Biochemist: The target is a bacterial DUF1801 domain-containing protein.

Target sequence: MQWEAITLEALYDKILAAEEQMQGELWRFWQLIQIFPEKWQQTPYGKHGGGFWVVAVVGKNIIWYNDIEEGFNLSSYEQYGSFRDYWCNQDELAEPVQALLTEIKMGGGGFGQAGPPQNMYA

Starting minibinder: SLEEVRRIVEQIAAGLTPDEAERLRAGVEYFKANPVTPEEIVEFFKSVGVQSSNLTRKFVRALEDGKQ

Predicted complex (target, then binder):
């Protein structure tokens, strides 16, 4: 039997099941970051199935479903529509969503912020 | 259920212009009467101006349940 890429129906079932596990801040974060699922190109593992489904994009981060290894993964990308880093995590969706939220909350140095002018020598 | 479909459609329509909402509702009546794929529903909703992937996904599932 030859492997076949996950259908959108099956992907939707996984997302809906995972949403039952999300509450509060995690659920709200997921609502903000999710996209209409898109197939992005990944070489070489994504070629056979026409890419992998990407379900969230935040800056240079994507959450995508590995339908070969059956799990959601977090990767970075350089050009919209493709990514290089292939991971084989078999996590449910809530796991990479929480990981990204945690990273933002703990490591978010972010941009320099402009405030009211201040004179350090005054 | 078809009642859940109605509720979801009203939530989606609240975020649309009157013209977009009219097109949405016409398309929904078509989907109720005809076999369509989730991909076709998603592409139609996007073309109408729907921006919520969450509500679209819920619509797809509610429609399937309502067609039982």
């Amino acid at each position: 039997m030859q492997w076949e890429a996950i259908t959108l129906e099956a992907l939707y079932d996984k997302i809906l099941a995972a949403e039952e596990q999300m509450q509060g801040e995690l659920w709200r974060f997921w609502q903000l970051i999710q996209i209409f699922p898109e197939k992005w190109q990944q070489t070489p593992y994504g070629k056979h199935g026409g890419g992998f489904w990407v379900v969230a994009v935040v800056g240079k981060n994507i959450i995508w479903y590995n339908d070969i290894e059956e799990g959601f993964n977090l990767s970075s990308y350089e050009q919209y529509g493709s990514f290089r880093d292939y991971w084989c995590n078999q996590d449910e969706l809530a796991e990479p969503v929480q990981a990204l939220l945690t990273e933002i909350k703990m490591g978010g140095g972010g941009f320099g912020q402009a405030g009211p002018p201040q004179n350090m020598y005054a | 259920s078809l009642e859940e479909v109605r509720r979801i459609v009203e939530q989606i329509a609240a975020g649309l212009t009157p013209d977009e909402a009219e097109r949405l509702r016409a398309g929904v009546e078509y989907f109720k009467a005809n076999p369509v794929t989730p991909e076709e529903i998603v592409e139609f909703f996007k073309s109408v101006g729907v921006q919520s992937s969450n509500l679209t996904r819920k619509f797809v599932r509610a429609l399937e349940d309502g067609k039982q």

All structures and binding outcomes here are computed rather than measured.

How would binding shift if the binder took on N54D+R57G?

Structural biologist: It would likely weaken sharply. In the binder's fourth helix, N54 hydrogen-bonds to target E19 and Q34. R57 lies against target Y12, I15 and L16, forms a salt bridge with E19 and hydrogen-bonds to Q34. The edited design has no reliable pose. Aspartate may repel E19, and glycine removes the arginine side chain, but their effects can't be separated.

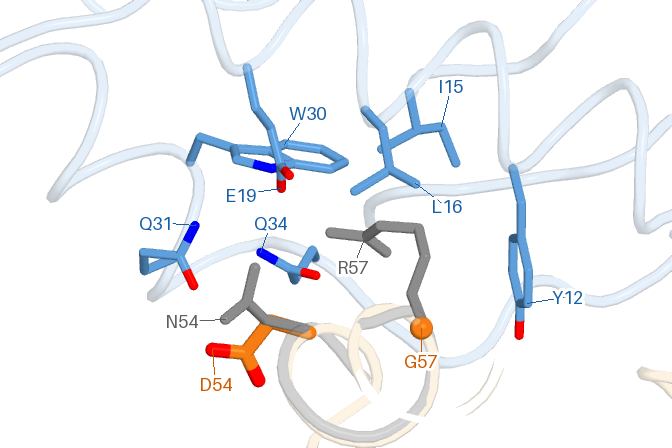
N54D+R57G is overlaid on the earlier pose near target Y12, E19 and Q34, with old side chains gray, new ones orange and target residues blue. Each close-up shows one of several predicted models, with close polar atoms joined by dashes; the text goes by what most predictions agree on, which may be fewer bonds.

Biochemist: Evaluate K46R: better binder, worse binder, or equivalent?

Structural biologist: A far worse binder, by prediction. K46, in the binder's third helix, rests against target F36. Arginine keeps the charge, yet no convincing complex emerges. Its broader tip may fit poorly, though the contacts don't establish that.

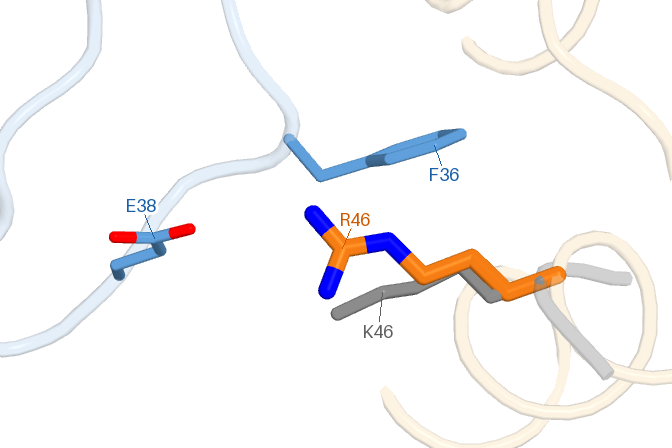
K46R is shown with target F36 and E38.

Biochemist: Can you tell me whether Q51F+S53Y damages the interface?

Structural biologist: Yes, binding likely suffers badly. Binder loop residue Q51 only grazes target F36, while S53 sits against Q34 and F36 and hydrogen-bonds to the I35 backbone. The new placement is uncertain. Tyrosine may be too large for that close approach, though the phenylalanine could contribute.

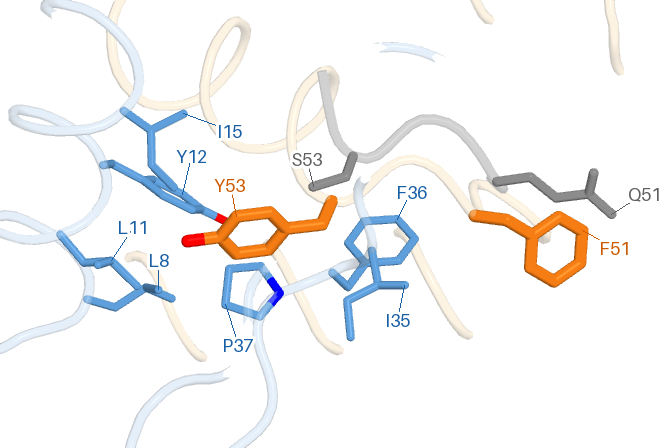
Q51F+S53Y is overlaid on the earlier pose near target Y12, I35 and F36.

Biochemist: Does V50M+R57Y make the binder less effective?

Structural biologist: Yes, it is predicted to be much less effective. Binder V50 is a loop residue that just brushes target F36, so I suspect the loss of R57 and its salt bridge. Without a dependable pose, that remains an inference.

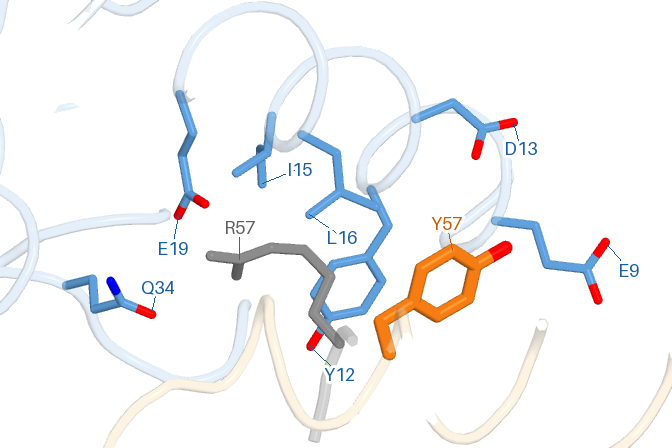
R57Y is shown with target Y12, L16, E19 and Q34.

Biochemist: How's binding affected by E39K+K58R?

Structural biologist: Very negatively, in the prediction. Binder E39 touches target L8 and lies near the like-charged E9, while K58 hardly reaches L16. Lysine at 39 might seem a good partner for E9, but the design finds no clear pose, and the old contacts don't explain why.

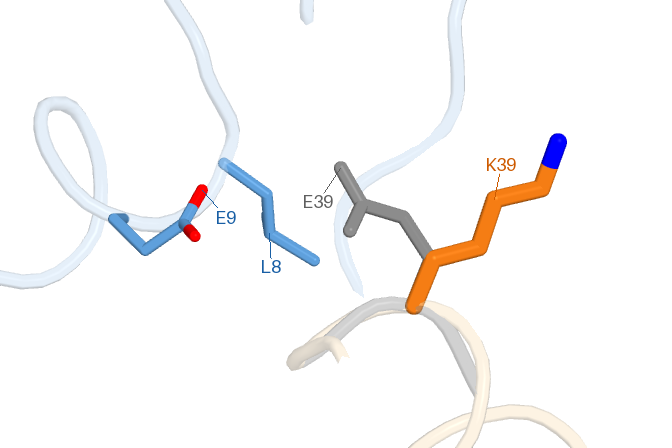
E39K is overlaid on the earlier pose beside target L8 and E9.

Biochemist: How would binding shift with R57F alone?

Structural biologist: It would likely fall steeply. Phenylalanine could in principle cover target Y12, I15 and L16, but it cannot replace arginine's polar bonds to E19 and Q34. That may be why no trustworthy pose results.

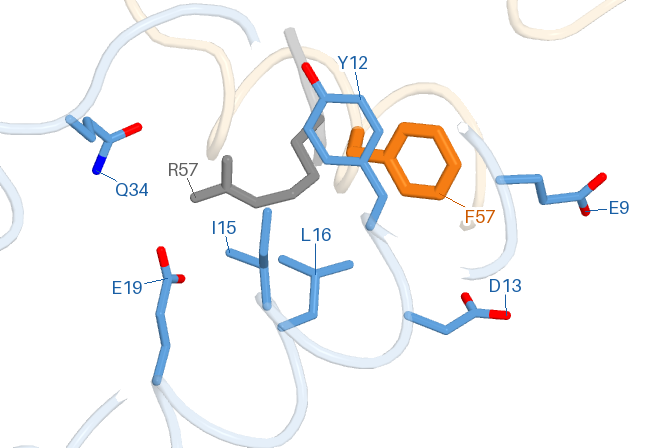
R57F is shown with target Y12, I15, L16 and E19.

Biochemist: Is R57Q better, worse, or equivalent?

Structural biologist: Far worse, as modelled. Glutamine can hydrogen-bond, but it is shorter and uncharged, and the binder's position becomes uncertain. The site seems to need arginine's reach and its charge opposite target E19.

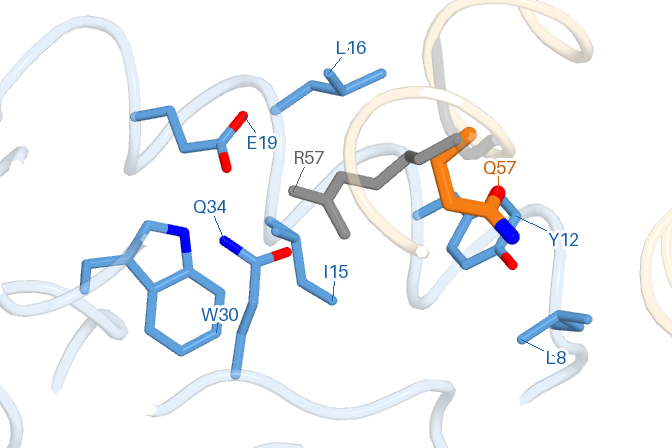
R57Q is overlaid on the earlier pose near target Y12, E19 and Q34.

Biochemist: Does R61E damage the interface?

Structural biologist: Yes, binding likely suffers greatly. Binder R61, a helical turn beyond R57, leans on target L16. No reliable pose shows where glutamate goes, but it plausibly clashes in charge with nearby target D13. The starting design remains the incumbent.

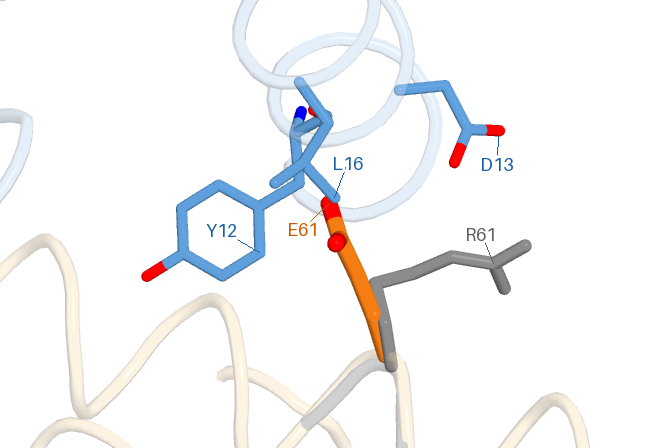
R61E is overlaid on the earlier pose beside target Y12, D13 and L16.

Biochemist: Does S53P render the binder less effective?

Structural biologist: No, it is predicted to be far more effective. Proline gives up serine's hydrogen bond to the target I35 backbone, but nestles against I35 as well as Q34 and F36. Its compact ring probably suits this target loop, and may also steady the start of the binder's fourth helix. This design becomes the incumbent.

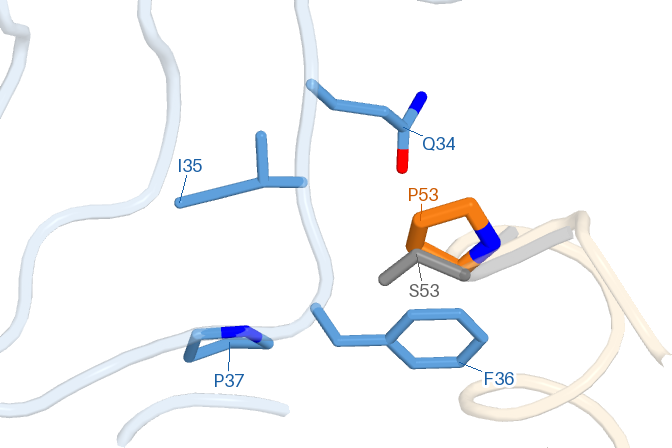
S53P is shown with target Q34, I35, F36 and P37.

Biochemist: How's binding affected by adding S52W+R57Y?

Structural biologist: The expected effect is strongly negative. Binder loop residue S52 only skims target F36, whereas R57 links the target's helix and loop. Even with P53 present, there is no credible pose. Losing arginine is a likely cause, though tryptophan may add to it.

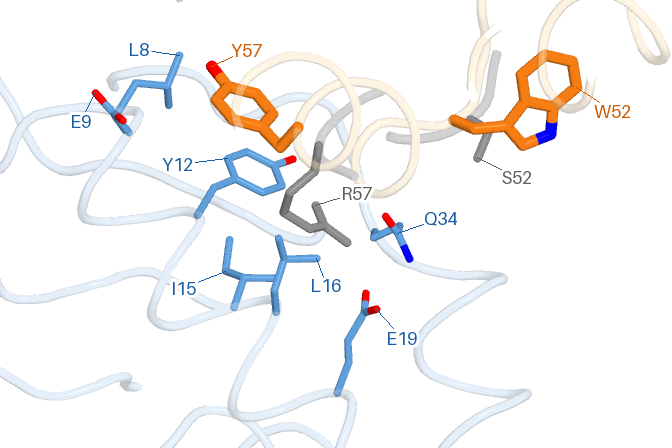
S52W+R57Y is shown with target Y12, L16, E19 and Q34.

Biochemist: How would binding shift if the incumbent took on E39W?

Structural biologist: It would probably weaken a great deal. Binder E39 rests on target L8, and tryptophan, despite its size, scarcely touches that leucine. The ring may not fit there, though this small contact change hardly explains so large a drop.

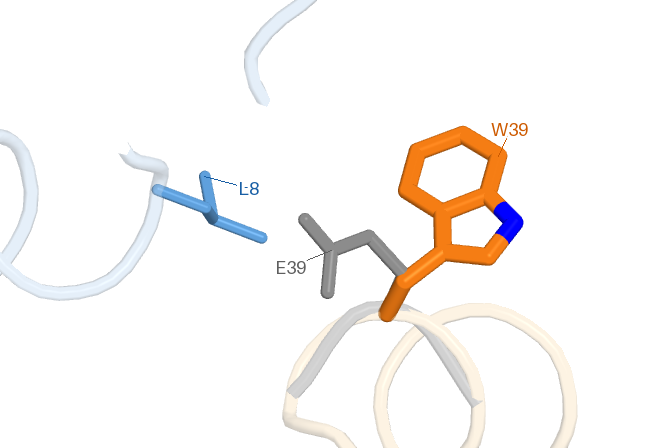
E39W is shown beside target L8.

Biochemist: Evaluate E39V+V50M against the incumbent.

Structural biologist: A much worse predicted binder. V39 keeps only a glancing contact with target L8, and M50 stays as marginal to target F36 as valine. Elsewhere, binder P38 settles onto L8, while N54 loses its packing against target Q31. Neither edit can be blamed alone.

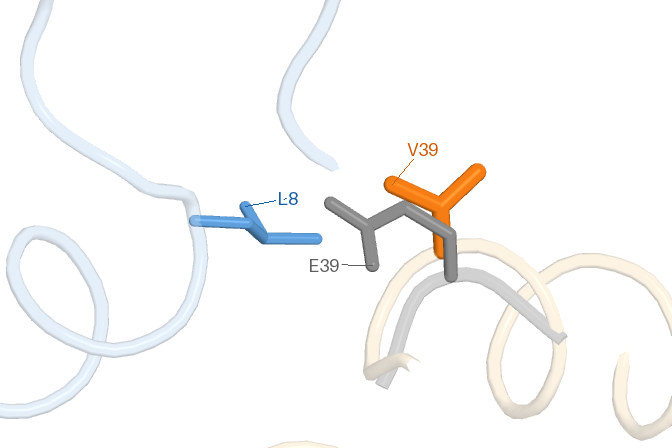
E39V is shown beside target L8.

Biochemist: Can you tell me whether P38A+E64R harms the interface?

Structural biologist: No, it likely benefits binding. In the incumbent, P38 is only lightly in touch with target L8 and E9, and E64 has no lasting partner. Now A38 sits against both residues, and R64 forms salt bridges with target E9 and D13, although binder R61 loses its own bridge to D13. Closer packing and better charge matching could both help. Both edits join S53P in the new incumbent.

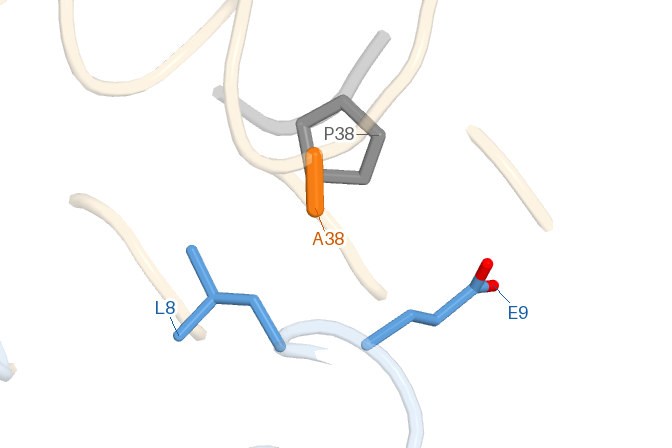
P38A is shown with target L8 and E9.

Biochemist: Does R57Y alone make this incumbent less effective?

Structural biologist: Yes, far less effective in the prediction. Tyrosine still covers target Y12, I15 and L16, and even adds contact with P37 and a hydrogen bond to the I35 backbone. But the salt bridge to E19 and the hydrogen bond to Q34 are gone, and the new contacts apparently cannot compensate.

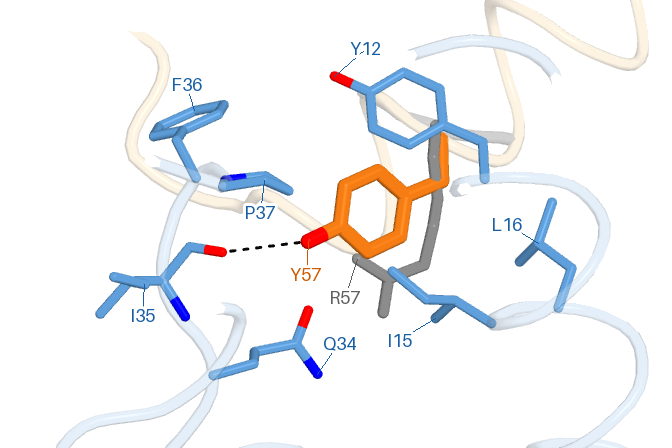
R57Y is shown with target Y12, I15, L16, I35 and P37.

Biochemist: How's binding affected by V50Y+N54H?

Structural biologist: Negatively, as modelled. Binder H54 keeps the hydrogen bond to target E19 and the contact with Q31, but loses the backbone hydrogen bond to Q34. Y50, like valine, only brushes target F36. The lost bond may explain the decline, though the edits aren't separated.

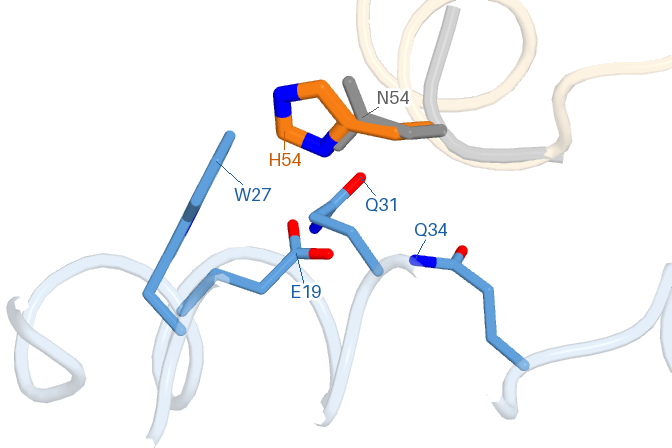
N54H is shown with target E19, W27, Q31 and Q34.

Biochemist: How would binding shift with I12L?

Structural biologist: It would probably stay about the same. Position 12 is in the binder's first helix, and neither side chain makes sustained contact with the target. Binder R61 regains its salt bridge to target D13 without evident benefit, so the incumbent stays.

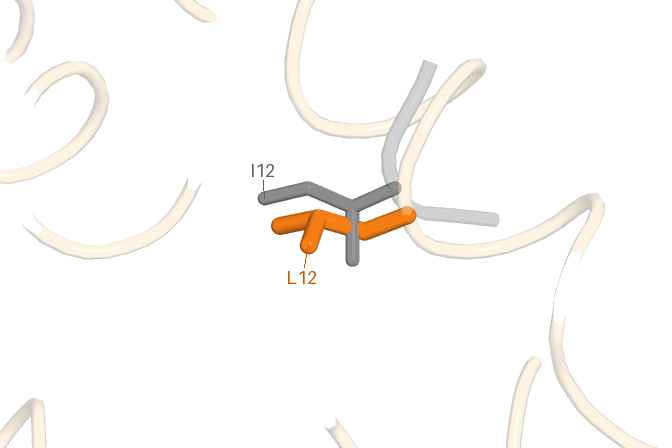
I12L is shown with no target residue close enough to draw.

Biochemist: Is V42P+S52N better, worse, or equivalent?

Structural biologist: Roughly equivalent in predicted binding. Binder V42 touches target Y12 and F36, while proline keeps only F36, and binder A38 loses its packing on L8. N52, like serine, merely grazes F36. Proline often disrupts helices, and the contacts don't explain its tolerance here. Neither edit is kept.

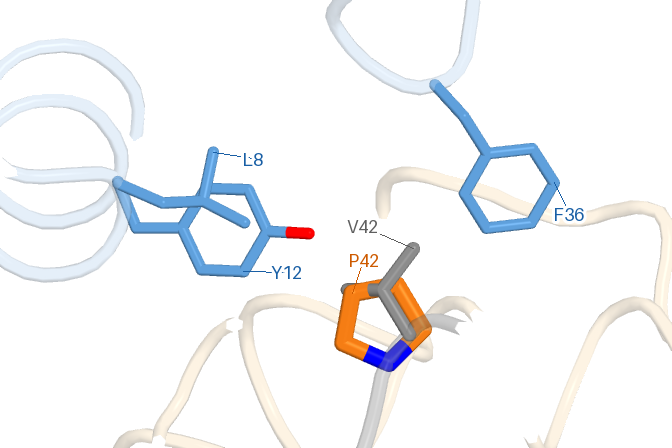
V42P is shown with target L8, Y12 and F36.

Biochemist: Which design is best overall?

Structural biologist: The one carrying P38A+S53P+E64R, which has a confidently modelled interface and is predicted to bind far better than the start.

Its sequence: SLEEVRRIVEQIAAGLTPDEAERLRAGVEYFKANPVTAEEIVEFFKSVGVQSPNLTRKFVRALRDGKQ

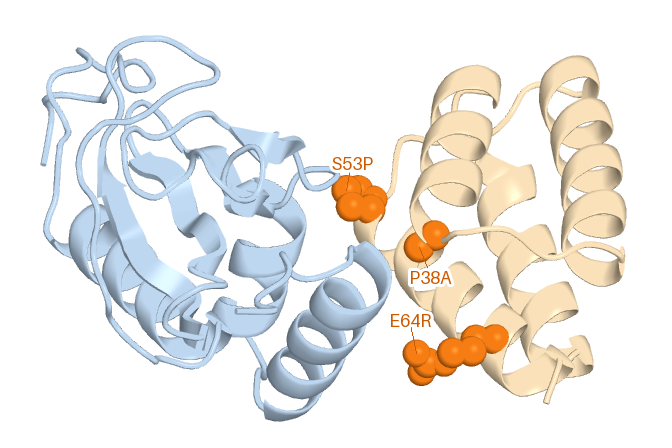
The whole final complex shows the target in pale blue and the binder in pale orange, with A38, P53 and R64 as orange spheres.

Biochemist: What does this target want from a binder?

Structural biologist: The predictions favor an interface built mainly on the binder's fourth helix. Arginine at 57 is central, combining packing on target Y12, I15 and L16 with polar bonds to E19 and Q34. They also favor a compact proline at 53 against the target's Q34 to F36 loop, and keeping asparagine at 54 for its hydrogen bonds. Binder T56 and V60 cover target F36 and Y12, while arginines at 61 and 64 face the target's acidic helix.

On the binder's third helix, the preferred design keeps E39 against target L8 and K46 against F36, with a small alanine at 38, whose benefit is seen only together with R64.

The predictions argue against replacing R57, putting a negative charge at 61, or assuming that a conservative edit like K46R is safe. Designs with bulkier residues across binder positions 50 to 54 also fare poorly, though always as paired edits. A good contact here seems to need the right shape and polar partner, and a larger hydrophobic side chain is no substitute.